Mutating a helical minibinder against RhaR

The starting design is a 77-residue minibinder of three helices, with its third helix lying against the target, the HTH-type transcriptional activator RhaR from Pseudomonas. Every structure and outcome described here is computed, and none has been confirmed by experiment.

Target sequence: MAQLHLTVALAPASEPRKSGIGGLSPQRERRVKQLILERLGESLEVTELAQACSLSRSHFSRAFKCSTGLSPQDWIRTQRIARAKLLIQHTGLSLTQISLECGFCDQAHFCHMFTRSEGINPFAWRCQAMRELKNQRPQPTTF

Starting binder sequence: SLAEEARALLEKVVEAANKTERLNEAGEDVKEAIREFAEALQAYTKHDPEHGQTTPEMLRRLTRAIVKGHAIHVLNQ

The predicted pose of the binder on its target:
């Protein structure tokens, strides 16, 4: 335990300790995250991600969780919700358009998953976010 | 107003990008995404979003910038 922590603390991010036993290499982890993020708005199968890493689905899922702390499915869902929050805050897209942009199968599924994640539905969350933006103390700025 | 808030956000984003200029080439990709986001936001704030319409092109540019910025942020954590 202490020896692993010391080794990680001294080694570069691409270090030997993390590889081989249960995790993805840093390079493989970055590539698979990039693939997920590029295809986040599409149907995305964990088996396809595993194939991109030349691993079985079960091995990939364990390695991904070891490296990121989340299963592939949970990590994908987290990113979809995070992207949806940004689109809600900064665009006038309808919630139907946002759900499709973020890879949810329909608005009802999006609302359900968003509510599980954020505690309130995305319509209410949008209203709260817009009030917070309006209530910020703006300083006139010249660029 | 919304336009003033957008300009303030843009300034903060540009300032943060300049502070990271000493980073490697990955920092240039972040700066480009921030610039695309800032341009889309600036075009958006030229209209009254409460009473006017954002053109489909401005909305597409803003959406694309946000998607790219999200990906860059996650990949560089």
């Amino acid at each position: 335990m202490a020896q692993l922590h010391l080794t990680v603390a001294l080694a570069p991010a691409s270090e030997p300790r993390k590889s081989g036993i249960g995790g993805l290499s840093p390079q493989r982890e970055r590539r698979v995250k990039q693939l997920i993020l590029e295809r986040l708005g599409e149907s995305l199968e964990v088996t396809e991600l595993a194939q991109a890493c030349s691993l079985s689905r079960s091995h990939f899922s364990r390695a991904f969780k070891c490296s990121t702390g989340l299963s592939p499915q949970d990590w994908i869902r987290t990113q979809r919700i995070a992207r949806a929050k940004l689109l809600i805050q900064h665009t006038g897209l309808s919630l139907t358009q946002i759900s499709l942009e973020c890879g949810f199968c329909d608005q009802a599924h999006f609302c359900h998953m968003f509510t599980r994640s954020e505690g309130i539905n995305p319509f209410a969350w949008r209203c709260q976010a817009m009030r917070e933006l309006k209530n910020q103390r703006p300083q006139p700025t010249t660029f | 107003s919304l336009a003033e808030e957008a300009r303030a956000l843009l300034e903060k984003v540009v300032e943060a990008a300049n502070k990271t200029e000493r980073l490697n080439e990955a920092g240039e990709d972040v700066k480009e995404a921030i610039r695309e986001f800032a341009e889309a936001l600036q075009a958006y704030t030229k209209h009254d979003p409460e009473h006017g319409q954002t053109t489909p092109e401005m909305l597409r540019r803003l959406t694309r910038a946000i998607v790219k910025g999200h990906a860059i942020h996650v990949l560089n954590q």

Near the beginning of that helix, binder L59 rests on target T91 and L93, binder L62 on T91, and binder T63 on target E101. In the middle, binder I66 meets target L86, L87 and H90, binder V67 lies against target R83, and binder H70 hydrogen bonds to target Q79 and R83. Toward the end, binder A71, V74 and L75 gather around target L37.

Each candidate is made from, and compared with, the best design so far, called the reference. Mutations always name binder residues.

The first candidate, T63R/H70Y, is flagged for a large loss of predicted affinity. It cannot be placed reliably on the target, so its new contacts are unknown. Arginine might seem a good partner for target E101, but tyrosine replaces the compact ring that bonded to target Q79 and R83 with a longer one. That mismatch could explain the loss, although the two mutations cannot be separated.

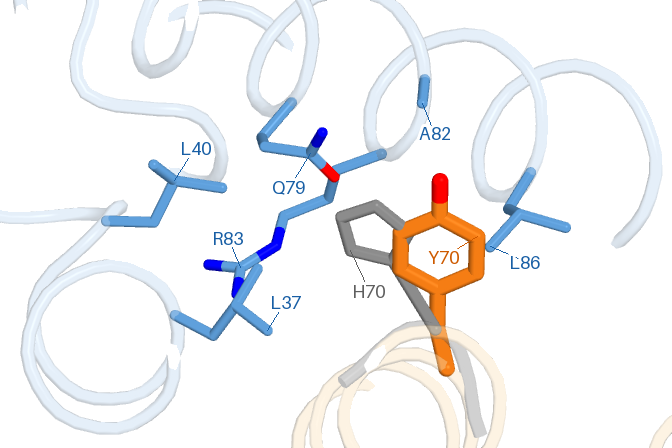
H70Y is shown near target Q79, R83 and L86, with the old side chain in gray, the new one in orange and target residues in blue. Dashes in these pictures mark polar contacts in a single prediction; the text goes by what most predictions agree on, which may be fewer bonds.

For L9I/E11Q, the computed change in binding is essentially nil. Both positions are in the first helix, where binder L9 only grazes target H90 and binder E11 has no lasting partner on the target. Neither replacement holds a contact, which fits the neutral result even though the binder shifts. The starting design remains the reference.

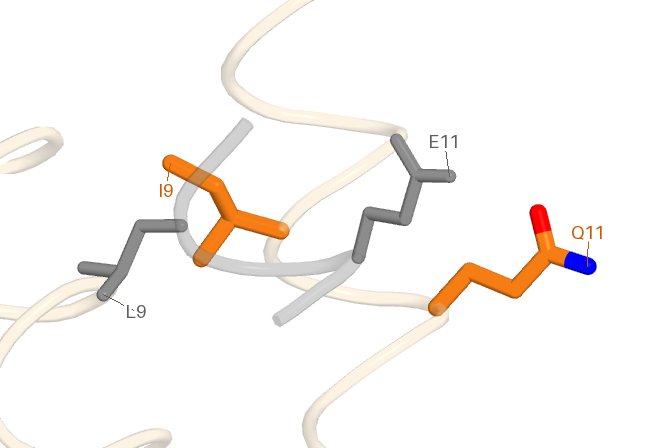
L9I/E11Q is shown with the old binder laid onto the new pose and no target residue near enough to draw.

With T20A/T63I, the modelled complex seems far more tightly bound. Position 20, in the first helix, has no persistent target contact before or after. In the third helix, binder T63 reached only target E101, whereas I63 also meets target L87 and L93. Trading a hydroxyl for more hydrocarbon plausibly suits these leucines, though neither mutation is tested alone.

The binder also resettles. Its K31 and I34 reach target F143, and I34 meets target H90, while binder L59 leaves target L93 and binder I66 leaves H90. Both mutations are carried into the new reference.

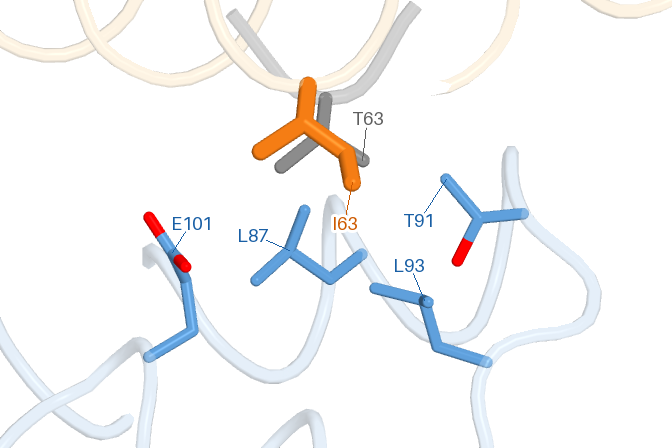
T63I is shown among target L87, T91, L93 and E101.

Placed in this reference, A20T/H70F shifts predicted binding sharply for the worse and is discarded. No dependable arrangement of the complex emerges. A20T merely restores a residue that the starting design accommodated, so suspicion falls on H70F. Phenylalanine keeps an aromatic ring but lacks the nitrogens that let histidine hydrogen bond to target Q79 and R83.

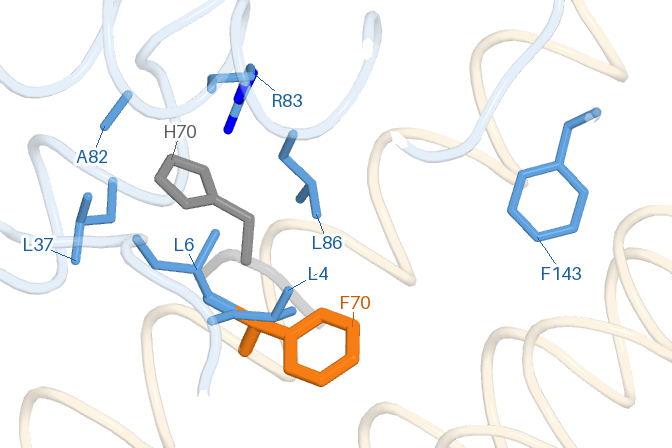
H70F is shown with target A82, R83, L86 and F143.

For L75Y, the prediction is far worse binding. Binder L75, near the end of the third helix, nestles among target R30, K33, Q34 and L37 and makes a backbone hydrogen bond to R30. Tyrosine alone is enough to leave the binder's placement uncertain. The site probably suits a branched aliphatic group better than a long, rigid ring, and leucine stays.

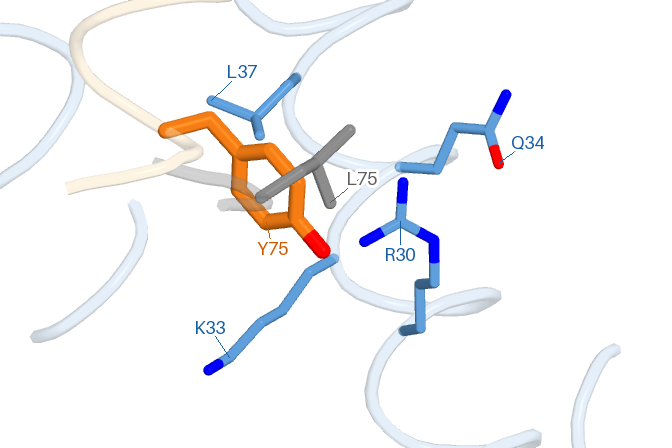
L75Y is laid onto the reference pose beside target R30, K33, Q34 and L37.

I63V/A71D draws a flag for a steep fall in predicted affinity and is set aside. The candidate has no trustworthy pose, but the old contacts suggest two possible costs in the third helix. Valine shortens the side chain that reached target L87 and L93, and aspartate puts a charge where alanine touched hydrophobic target L37. Either or both may be responsible.

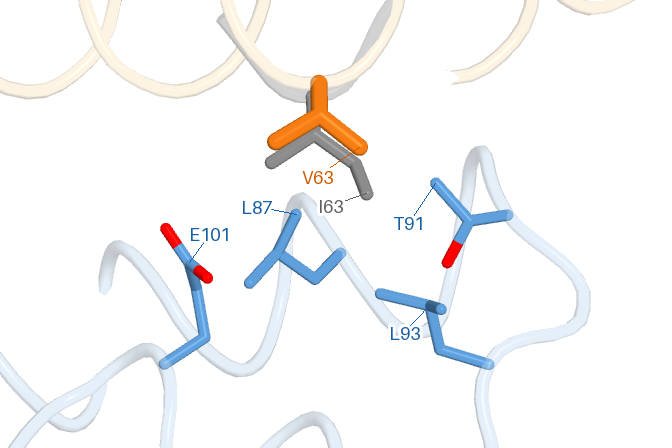
I63V is laid onto the reference pose near target L87, L93 and E101.

The computed change for A71S/L75Y is a large decrease in binding. Both original residues touch target L37, and with their replacements the binder finds no convincing position. Because L75Y alone already does comparable damage, this result says little about serine at position 71, except that it fails to rescue the tyrosine.

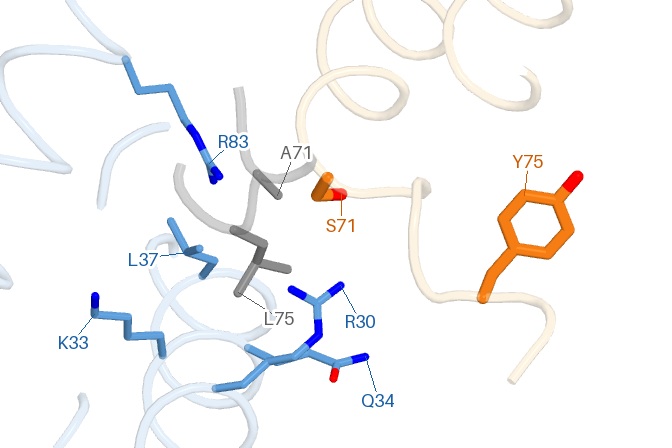
A71S/L75Y is laid onto the reference pose with target R30, K33, Q34, L37 and R83.

With I66Y, the modelled complex seems much more loosely bound. Binder I66, midway along the third helix, sits on target L86 and L87. Tyrosine keeps L87 but leaves L86, reaching target H90 and T91 and hydrogen bonding to the H90 backbone.

The binder moves as well. Its N24 bonds to target R30, its L41 and T45 replace I34 and A38 against target H90, and its K31 leaves target F143. The added hydrogen bonds apparently cannot compensate for losing isoleucine's fit against the leucines, and I66 is retained.

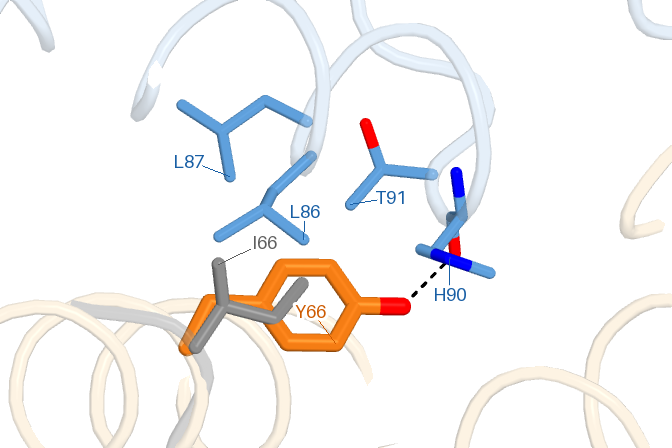
I66Y is shown against target L86, L87, H90 and T91.

Introducing R35V/V67P moves predicted binding strongly in the unfavorable direction, and the pair is dropped. Binder R35, in the second helix, only brushes target H90, while binder V67 lies on target R83. The candidate cannot be positioned with confidence. Proline is the likelier cause, since it lacks a backbone amide hydrogen and could kink the main contact helix.

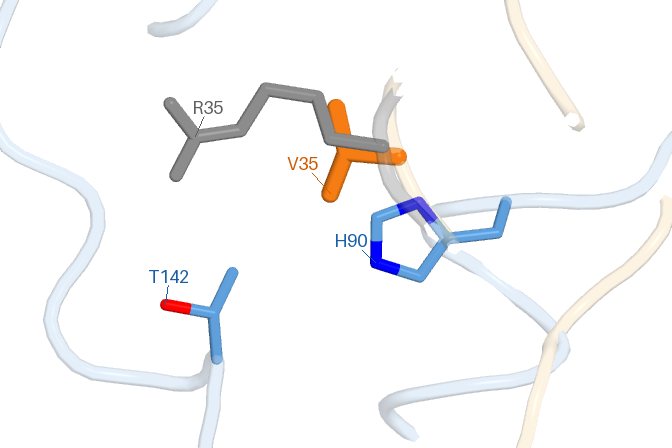
R35V is laid onto the reference pose near target H90 and T142.

The verdict on L62K is far weaker predicted binding. Leucine at this third-helix position rests on target T91, whereas lysine finds no stable partner. As the binder shifts, its L59 loses T91, its I63 loses target L87 and its K31 loses target F143. A charge here seems to unsettle the surrounding hydrophobic packing, so L62 is kept.

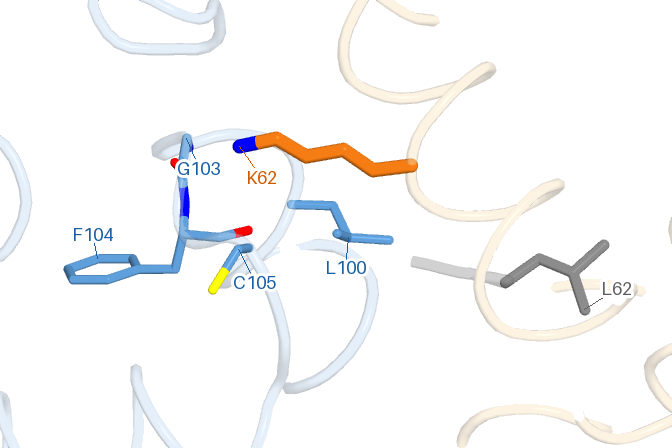
L62K is shown with the old binder laid onto the new pose, near target L100, G103, F104 and C105.

R35K registers as probably neutral for predicted affinity. Lysine preserves the positive charge and, like arginine, only skims target H90. A conservative exchange at the rim of the interface has little to alter, and the reference is unchanged.

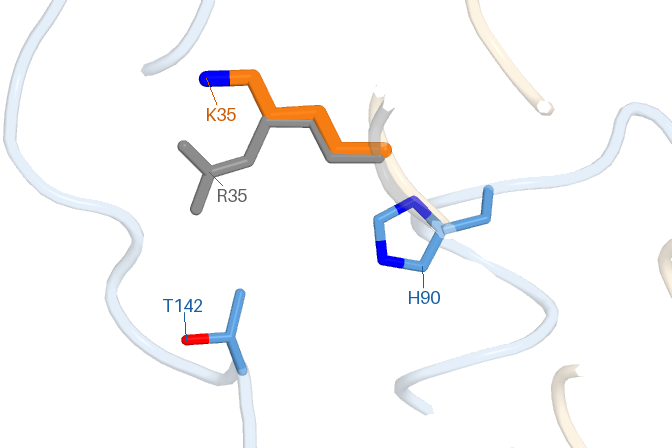
R35K is shown beside target H90 and T142.

For H70R/L75H, computed binding decreases greatly, and neither mutation is kept. There is no reliable pose to inspect. Arginine would bring a positive charge next to target R83, formerly histidine's hydrogen-bond partner, while histidine at position 75 would set a polar ring against target L37. Both are plausible liabilities, and their shares are unknown.

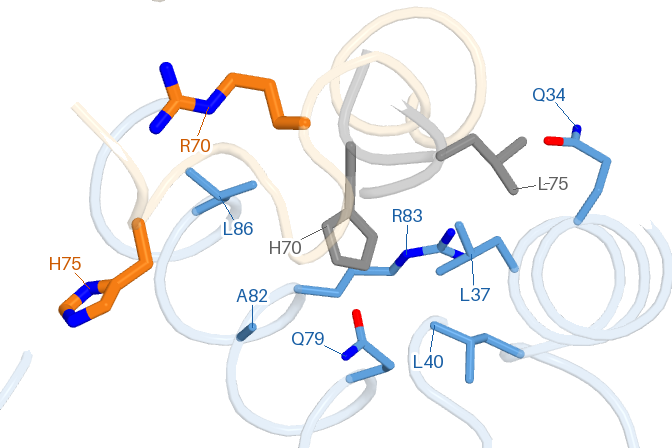
H70R/L75H is shown with target Q34, L37, Q79, R83 and L86.

With H73W, the modelled complex seems more tightly bound, and this candidate becomes the reference. Both residues at this third-helix position lie against target F143, but tryptophan offers a broader, more hydrophobic face, which probably suits the phenyl ring better.

The binder shifts, gaining hydrogen bonds from its N24 to target R30 and its T45 to target H90, with binder L41 also settling on H90. Binder K31 leaves F143, and binder I34 and A38 leave H90. The same exchanges accompanied the unfavorable I66Y, so they cannot by themselves explain the gain.

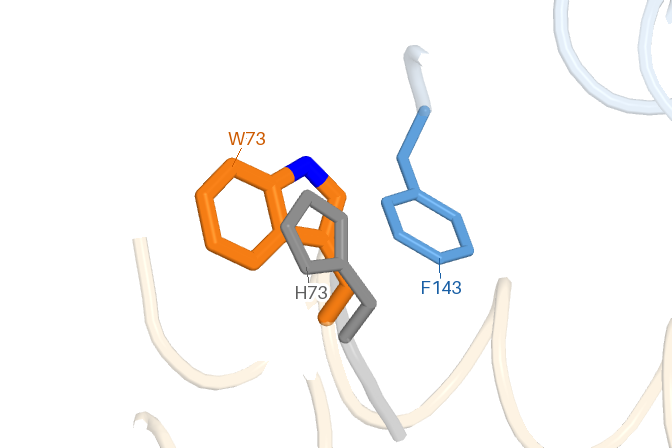
H73W is shown next to target F143.

Placed in the updated reference, P49Q leaves predicted binding about where it was. Proline, in the loop after the second helix, lightly touches target M130 and L133, and glutamine sits more fully on L133. Binder I63 regains target L87, but binder H51 loses target H90, T91 and G92. These changes may cancel, and the mutation is not adopted.

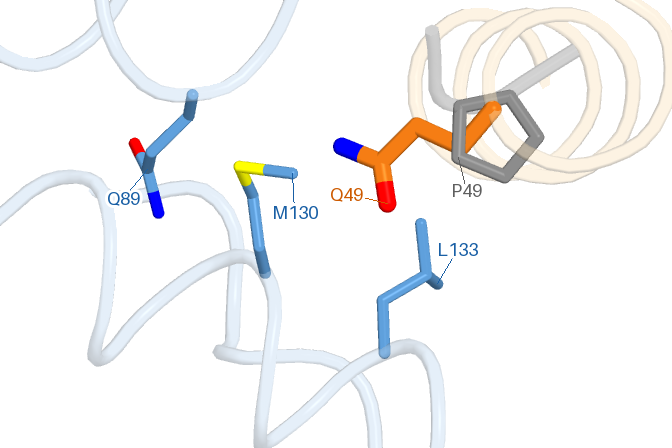
P49Q is shown near target Q89, M130 and L133.

For A71V, the prediction is no real difference in binding. Valine leans on target L37 just as alanine does and picks up no new partner. There appears to be room for a slightly larger side chain but no reward for it, so alanine stays.

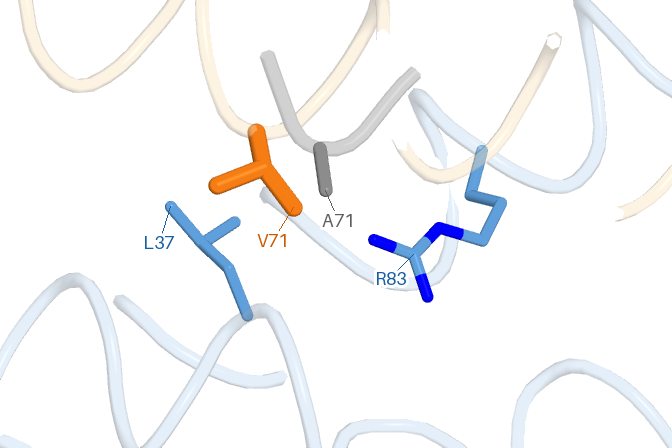
A71V is shown with target L37 and R83.

L41M/A71N is marked as having little effect on predicted affinity and is not carried forward. In the second helix, methionine keeps leucine's contact with target H90. Asparagine keeps alanine's contact with target L37 and adds a hydrogen bond to target R83. That bond may only repay the cost of stripping water from the amide, or the two mutations may offset each other.

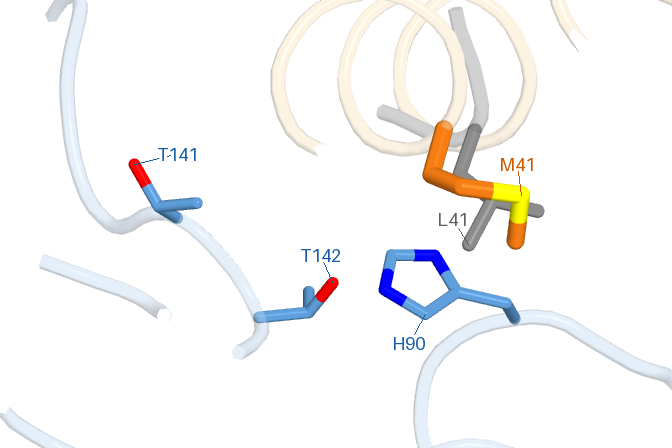
L41M is shown near target H90, T141 and T142.

The best design overall is T20A/T63I/H73W, which is predicted to bind far better than the starting design and has a confidently modelled interface.

Final binder sequence: SLAEEARALLEKVVEAANKAERLNEAGEDVKEAIREFAEALQAYTKHDPEHGQTTPEMLRRLIRAIVKGHAIWVLNQ

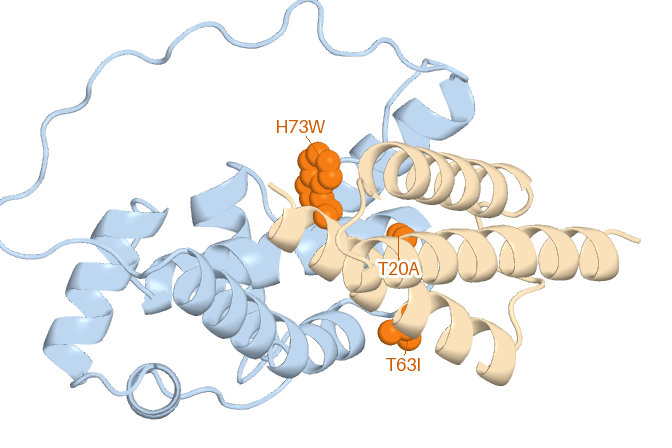
The whole final complex is shown with the target in pale blue, the binder in pale orange and the side chains that differ from the start as orange spheres.

Against this target, the predictions favor an unbroken third helix with a mostly hydrophobic face. Binder L59, L62, I63 and I66 supply aliphatic side chains to the patch around target L86, L87, T91 and L93, while binder V74 and L75 cover target L37. Between them, binder V67 lies on target R83, and binder H70 provides a compact polar ring for target Q79 and R83. Every candidate lacking that histidine fares far worse, although each carries a second mutation. A broad aromatic ring is favored at binder position 73, facing target F143, and position 71 accepts alanine, valine or asparagine. The second helix lends support, with binder I34, F37 and A38 on target F143 and binder L41 and T45 on target H90.

The predictions argue against tyrosine at binder positions 66 and 75 and lysine at 62. With less certainty, because they occur only in pairs of mutations, proline at 67 and aspartate at 71 are also disfavored. Conservative exchanges at the rim change little, and an extra hydrogen bond is no assurance of better predicted binding.